Engineer: The target is a STAS domain-containing protein from Pseudonocardia, possibly one domain of it. The site spans strands, a helical face and nearby loops, and the binder is a nanobody.

Target sequence: MIETSSSAYLASDPGMLPSWWRMVDRRDGVHLLVGGELDMSSADLLDEALRLLEIFPLTSHVDLSAVTYADSDGMEPLAASARRRARNELPPLHLAGASRPVKRLFDVLSGAEPRESATAG

Starting nanobody: QVKLQESGGGLVQPGGSLRLSCASSVPISDLFPMGWYRQAPGKQRELVAGIFLSGRTGQADSVKGRFTISRDDAKNTVFLQMNSLTTEDTAVYYCNAYQYGGGRFYSYWGQGTQVTVSS

Here is the predicted structure of the unmutated complex.
Amino acid sequence: MIETSSSAYLASDPGMLPSWWRMVDRRDGVHLLVGGELDMSSADLLDEALRLLEIFPLTSHVDLSAVTYADSDGMEPLAASARRRARNELPPLHLAGASRPVKRLFDVLSGAEPRESATAG
Amino acid sequence: QVKLQESGGGLVQPGGSLRLSCASSVPISDLFPMGWYRQAPGKQRELVAGIFLSGRTGQADSVKGRFTISRDDAKNTVFLQMNSLTTEDTAVYYCNAYQYGGGRFYSYWGQGTQVTVSS
């Protein structure tokens, strides 16, 4: 498998490690990997990445395993993406690797109830 | 510093075609993904098309089947072929790229090229 990746950081002084994303081109489509802190300062960056993901065929996978912090402002772009996908008949988001608190927050923002063993994006 | 320069915009009749170019000051193999955005007067900037290093492409629904993004790594250039243009395609078109370096990613934008579709 040949993987291609991109990451984007919020360039800010004082040199804080920002949130980042990376797209990986896999056989089943483009996967978006997201890491770092998801808050209001990173929301525009994540929104841009999700809109880019939406234009590629067969893309629905978002890997949150590297997310270390998330609040509702930071997670809102994911919920907005889920709503756009539903409206536009795109594949629903599949969130992989999310910690239980992150998955729970997404479920609340999107109107879904938390589940223990299965996730559907 | 990465510089992106768009060219190829202009005035074209409805139904016509244009080809936009985005030249990079660095190898585009270092820039991924790359994409085209557009902004019409009074509207928010919107994504038009994107391309990965692998050559996988995507298009916004509003231009699907009419616009094709491509890359030529030897020329450090990404292209946007625009066919079957309508007045709704009138906008400033911007090239965008991301670069990974030193554990950081940066985004870069060109200055834009005007496309006007008018009879």

How do they meet?

Analyst: All structures and binding outcomes here are computed estimates, and none has been measured. Numbering is sequential along each chain, with no antibody scheme.

In the binder's CDR2, Phe52 rests against target Met23, Val30 and Phe56, Ser54 and Arg56 engage target Asp25, and Gln59 pairs backbone to backbone with target Ile55. Pro33 of CDR1 meets target Leu52, while framework Leu47 covers target Leu52 and Ile55. In CDR3, Tyr98 lies against target Trp21 and Phe105 against target Tyr9.

Engineer: Binder Arg56 forms a salt bridge with target Asp25 and a hydrogen bond to the backbone of target Arg26. What does Arg56Asn do?

Analyst: By the model, the mutant is far less likely to bind than the start, and it has no reliable pose. Asparagine is shorter and neutral, so it probably cannot replace arginine's reach or charge.

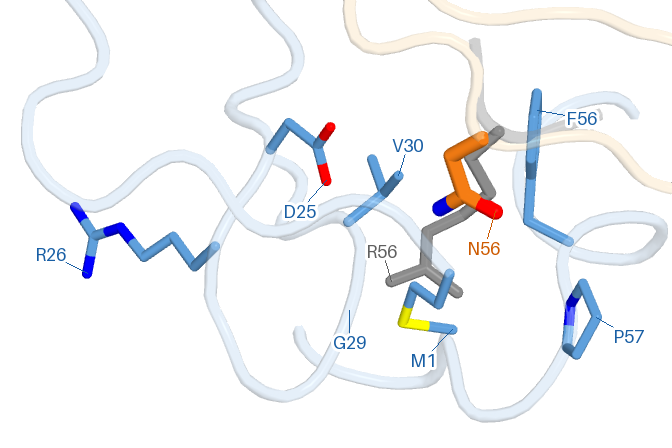
Arg56Asn near target Asp25 and Arg26, with the old side chain gray, the new one orange and target residues blue. Throughout, dashed lines are the polar contacts of just the one model drawn; the text goes by what most predictions agree on, which may be fewer bonds.

Engineer: What about Pro33Glu with Tyr106Trp? Pro33 sits on target Leu52, and Tyr106 in CDR3 grazes target Ser7.

Analyst: The model makes this pair far less likely to bind than the start and cannot place it with confidence. A charge beside leucine may be costly, though the tryptophan could also contribute.

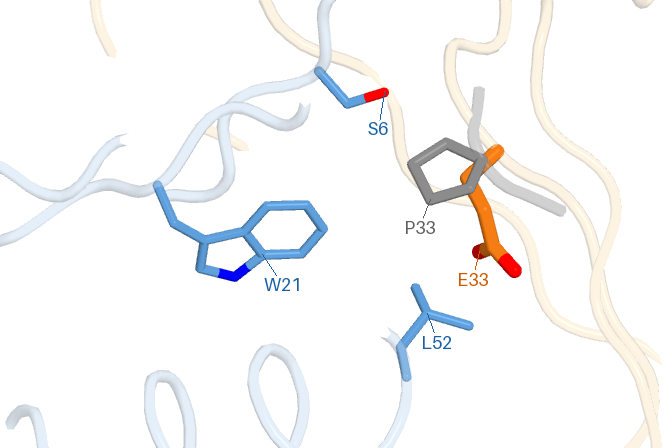
Pro33Glu laid onto the earlier pose, near target Trp21 and Leu52.

Engineer: Ile51 in CDR2 only brushes target Phe56. How does Ile51Leu fare?

Analyst: It is about as likely to bind, by the model, so the start remains the best design so far. The pose shifts, but leucine keeps the same faint contact, as might be expected of a similar hydrophobic residue.

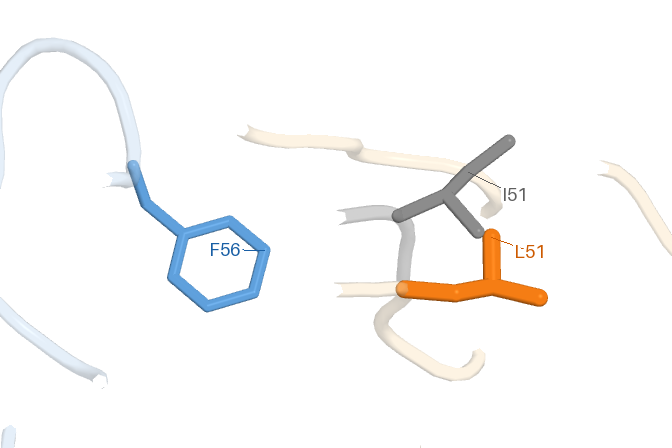
Ile51Leu beside target Phe56.

Engineer: In CDR3, neither Tyr100 nor Arg104 holds a consistent target contact. What happens with Tyr100Phe and Arg104His?

Analyst: The model finds this mutant more likely to bind, and both mutations carry forward. In a shifted pose, Phe100 lies against target Trp20 and Arg22, while His104 has no regular partner. Binder Tyr98 gains contact with target Glu48, and binder Phe105 with target Trp20. Losing the hydroxyl may help ring 100 settle against the target, but neither mutation is tested alone.

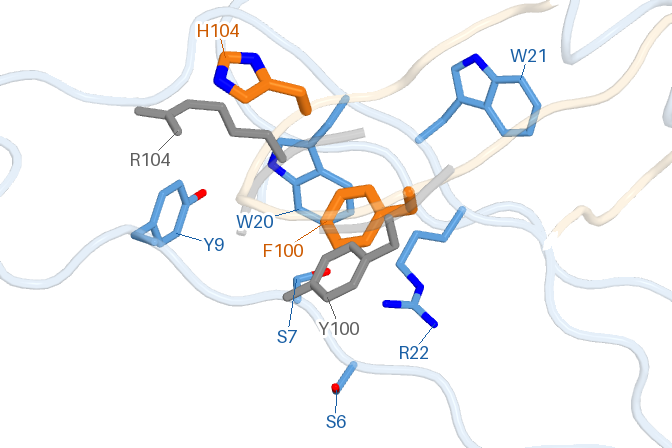
Tyr100Phe and Arg104His, with target Tyr9, Trp20, Trp21 and Arg22.

Engineer: On that design, consider Ser54Phe with Arg56Lys. Ser54 hydrogen-bonds to target Asp25, and Arg56 contacts target Asp25, Arg26 and Phe56.

Analyst: Binding is far less likely than for the best design so far, by the model, and no dependable pose emerges. Lysine keeps the charge but has fewer ways to hydrogen-bond, while phenylalanine replaces a small hydroxyl group with bulk. Either could disrupt the fit around target Asp25.

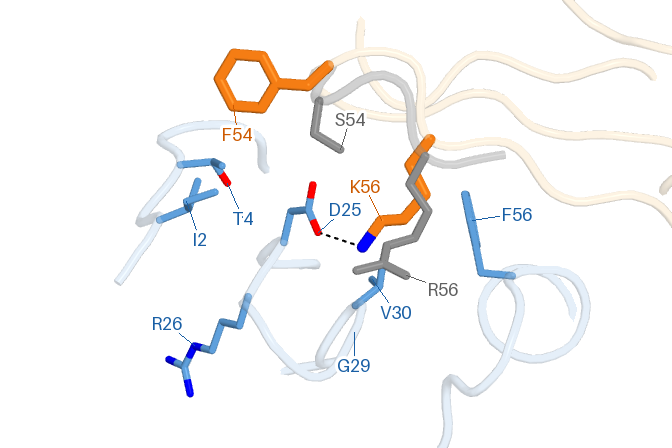
Ser54Phe and Arg56Lys around target Asp25, Arg26 and Phe56.

Engineer: And Ile51Asp with Gly103Phe? Ile51 lightly touches target Phe56, as Gly103 in CDR3 does target Ala8.

Analyst: This mutant is less likely to bind, by the model, and its placement is uncertain. Position 51 usually faces a nanobody's core, where aspartate would be unwelcome, but replacing glycine could also strain CDR3.

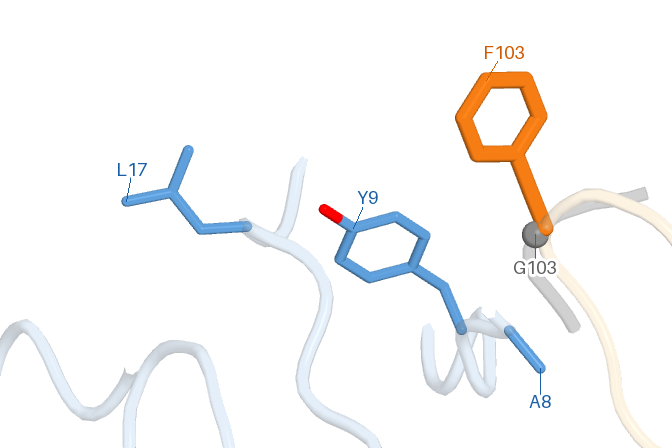
Gly103Phe near target Ala8, Tyr9 and Leu17.

Engineer: Gly58 in CDR2 skims target Ile55 and Phe56, and Gly102 in CDR3 skims target Leu10. What of Gly58Asn with Gly102Trp?

Analyst: The model rates it less likely to bind. It adopts a different pose, with Trp102 against target Ser12, Pro14, Trp20 and Arg22 and hydrogen-bonded to the Ser12 backbone. Asn58 stays marginal. The added contacts do not explain the decline.

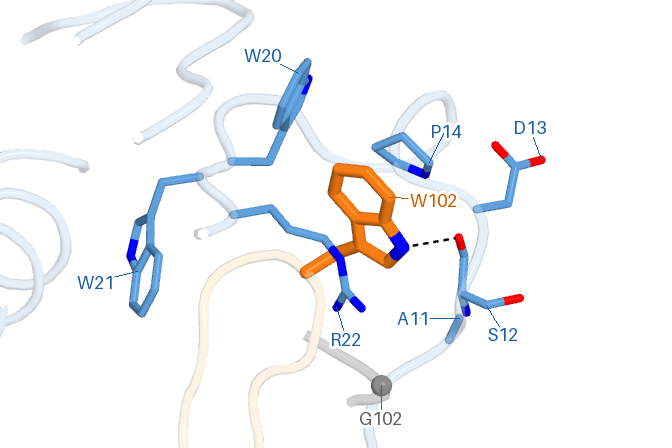
Gly102Trp among target Ser12, Pro14, Trp20 and Arg22, with the old binder laid onto the new pose.

Engineer: Suppose the mutations are Tyr98Lys and Gly102Glu. Tyr98 rests on target Trp21 and hydrogen-bonds to target Glu48, while Gly102 just reaches target Leu10.

Analyst: The modelled likelihood of binding is about unchanged, so neither is kept. The pose shifts, and Lys98 still meets Trp21 while forming a salt bridge with Glu48. Glu102 finds no steady partner. Binder Phe100 gains target Trp21 as binder Phe105 loses target Trp20, so gains and losses may cancel.

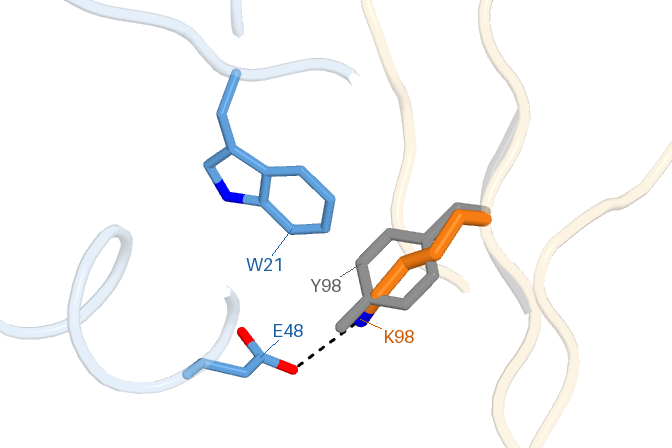
Tyr98Lys with target Trp21 and Glu48, the old binder laid onto the new pose.

Engineer: Phe52 lies against target Met23, Asp25, Val30 and Phe56, and Ser54 bonds to that same aspartate. How about Phe52Tyr with Ser54Asp?

Analyst: By the model, it is far less likely to bind, with no trustworthy pose. Asp54 would plausibly repel target Asp25, and tyrosine may push a hydroxyl into a largely hydrophobic patch. Their effects cannot be separated here.

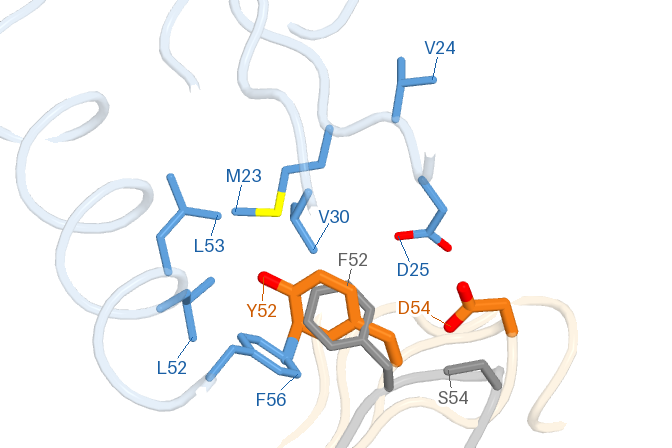
Phe52Tyr and Ser54Asp near target Met23, Asp25, Val30 and Phe56.

Engineer: Take Arg56Tyr with Phe105Leu. Arg56 holds the salt bridge to target Asp25, and Phe105 contacts target Trp20, Trp21 and Leu45.

Analyst: The pair comes out far less likely to bind in the model, which settles on no pose. Losing the salt bridge is a reasonable suspect, given Arg56Asn, so this says little about leucine itself.

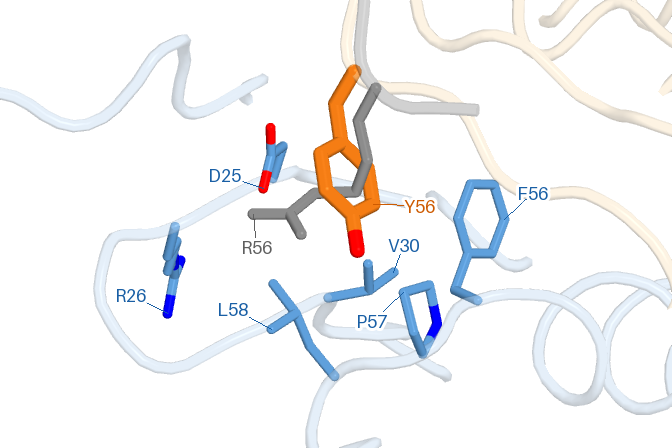
Arg56Tyr near target Asp25, Arg26 and Phe56.

Engineer: What about Gly50Asn with Arg56Phe? Gly50 in CDR2 grazes target Ile55 and Phe56, and Arg56 engages target Asp25 and Arg26.

Analyst: That mutant is far less likely to bind, by the model, and also lacks a reliable pose. A phenyl ring offers neither arginine's charge nor its hydrogen bonds, and asparagine may crowd the space glycine leaves open.

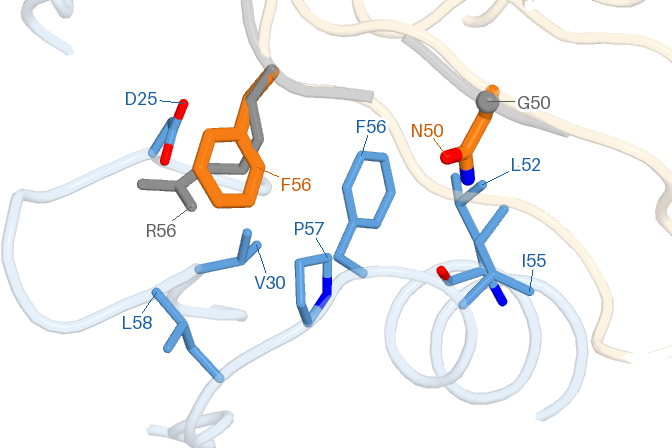
Gly50Asn and Arg56Phe laid onto the earlier pose, near target Asp25, Ile55 and Phe56.

Engineer: Tyr98Phe with Phe105Tyr removes one hydroxyl and adds another. Tyr98 touches target Trp21 and Glu48, and Phe105 touches target Trp20, Trp21 and Leu45. What follows?

Analyst: Binding becomes less likely, by the model. In a shifted pose, Phe98 meets target Trp21 and Leu52 but loses the Glu48 hydrogen bond, and Tyr105 retains only Trp21. The missing hydroxyl at 98 or the added polarity at 105 could be responsible.

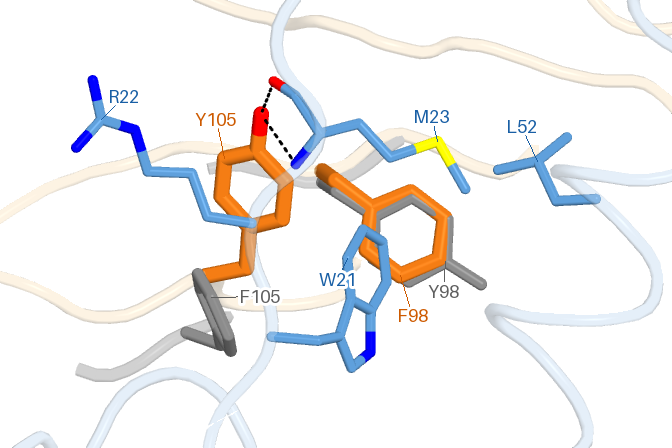
Tyr98Phe and Phe105Tyr near target Trp21 and Leu52, with the old binder laid onto the new pose.

Engineer: And Ile51Gln with Phe105Leu? Ile51 is at the edge of target Phe56, and Phe105 sits against target Trp20, Trp21 and Leu45.

Analyst: The model judges it far less likely to bind and gives no convincing placement. Polar glutamine might unsettle the base of CDR2, though the leucine's share is unknown.

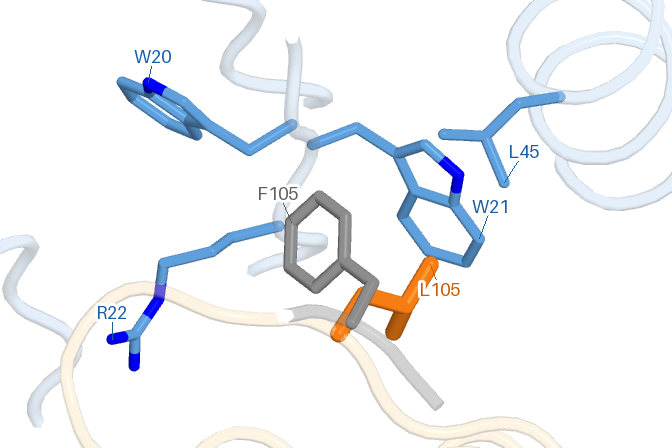
Phe105Leu laid onto the earlier pose, near target Trp20, Trp21 and Leu45.

Engineer: What does Phe52Met do alone? The ring contacts target Met23, Asp25, Val30 and Phe56.

Analyst: This mutant is far more likely to bind, by the model, and becomes the best design so far. The pose shifts, and Met52 keeps those partners while adding target Val24. Binder Arg56 gives up its packing against target Asp25 and Phe56 but keeps the salt bridge. A flexible hydrophobic chain probably follows this strand surface better than a rigid ring.

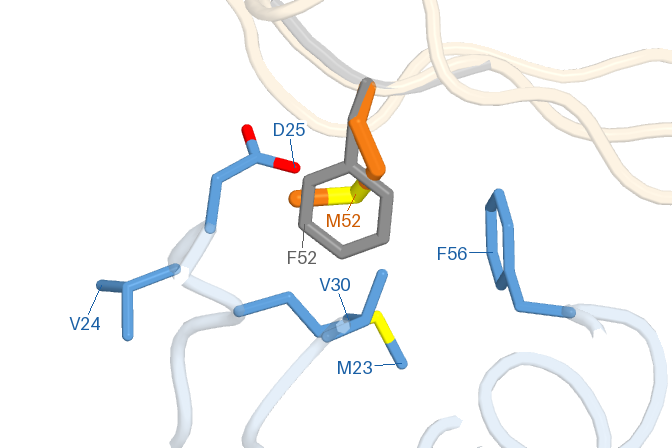
Phe52Met among target Met23, Val24, Asp25, Val30 and Phe56, with the old binder laid onto the new pose.

Engineer: From there, consider Thr57Phe with Phe105Leu. Thr57 in CDR2 brushes target Phe56 and Pro57, and Phe105 now rests on target Trp21 and Leu45.

Analyst: By the model, the mutant is more likely to bind, so both mutations are kept. Phe57 remains peripheral, Leu105 holds only target Trp21, and binder Tyr98 loses its hydrogen bond to target Glu48. These contacts do not account for the gain. Leucine is tolerated at least in this background, which suggests that its earlier partners, Arg56Tyr and Ile51Gln, may explain those declines.

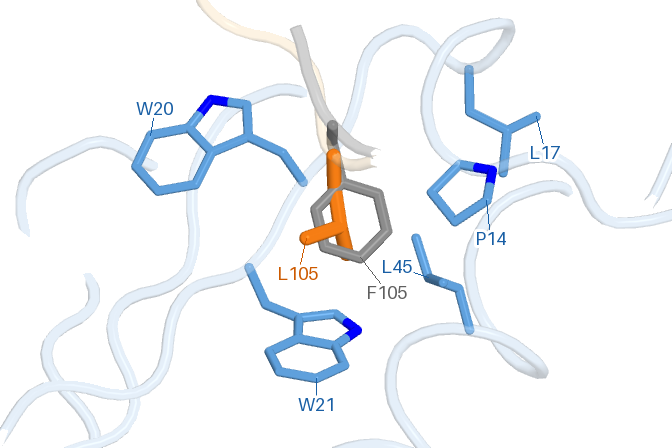
Phe105Leu with target Trp20, Trp21 and Leu45.

Engineer: How about Ile51Lys with Gln59Asn? Ile51 makes slight contact with target Phe56, and Gln59 by now only skims target Ile55.

Analyst: It is less likely to bind than the best design so far, by the model. Both faint contacts persist. Binder Arg56 regains packing on target Asp25 and Phe56, and binder Tyr98 its bond to target Glu48, but binder Ser54 loses a backbone hydrogen bond to Asp25. A charge at 51 may distort CDR2, although Asn59 could matter too.

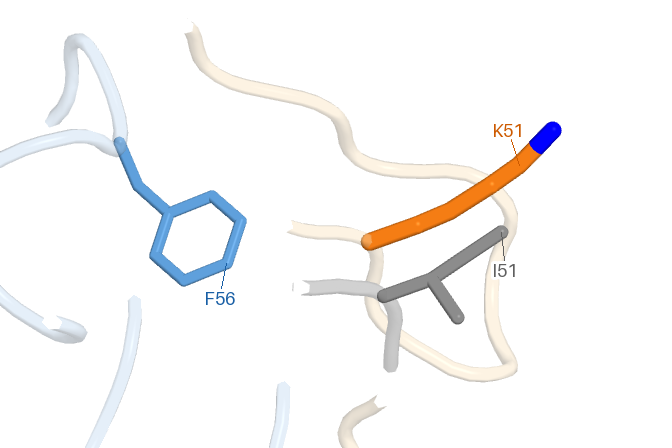
Ile51Lys beside target Phe56.

Engineer: Ser107 in CDR3 lightly touches target Ser7 and Ala8. What does Ser107Arg do?

Analyst: The model leaves it about as likely to bind, and it is not carried forward. The pose shifts and Arg107 forms a salt bridge with target Glu48. The cost of ordering and desolvating arginine may offset that attraction.

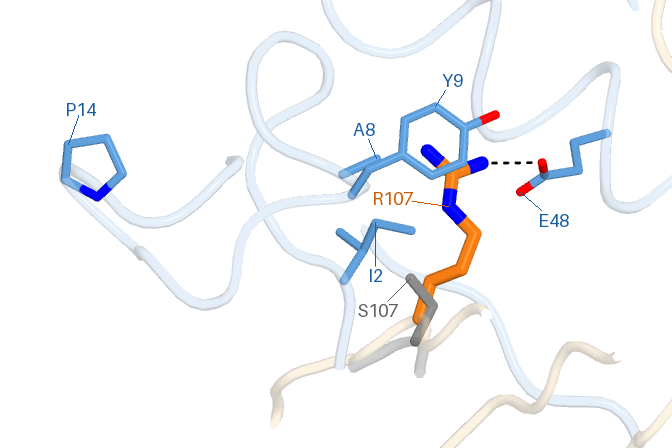
Ser107Arg with target Ala8, Tyr9 and Glu48.

Engineer: Which design is best overall?

Analyst: The one carrying Phe52Met, Thr57Phe, Tyr100Phe, Arg104His and Phe105Leu. By the model, it is far more likely to bind than the start, and its interface is predicted with confidence.

Final sequence: QVKLQESGGGLVQPGGSLRLSCASSVPISDLFPMGWYRQAPGKQRELVAGIMLSGRFGQADSVKGRFTISRDDAKNTVFLQMNSLTTEDTAVYYCNAYQFGGGHLYSYWGQGTQVTVSS

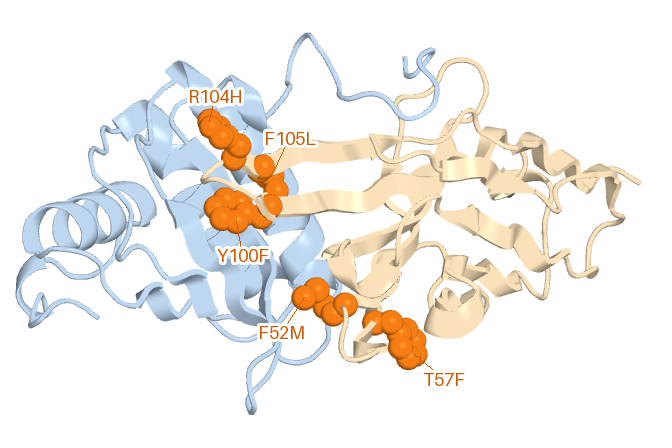
The final complex, with the target pale blue, the binder pale orange and side chains that differ from the start as orange spheres.

Engineer: What does this target want from a binder?

Analyst: The predictions favor a polar anchor beside hydrophobic packing. Binder Ser54 and Arg56 hold target Asp25, with the arginine also bonding to the backbone of target Arg26 and Arg27. Next to them, flexible Met52 covers target Met23, Val24, Val30 and Phe56, and it is the only gain traced to a single mutation.

Elsewhere they favor nonpolar surfaces: binder Pro33 and Leu47 around target Leu52, binder Tyr98 and Leu105 on target Trp21, and binder Phe100 on target Trp20 and Arg22.

They disfavor every tested replacement of Arg56. Bulk or negative charge at binder position 54, glutamate at 33 and polar residues at 51 also look best avoided, though that evidence comes from paired mutations. Extra contacts from CDR3, even a new salt bridge, do not by themselves raise the predicted likelihood of binding.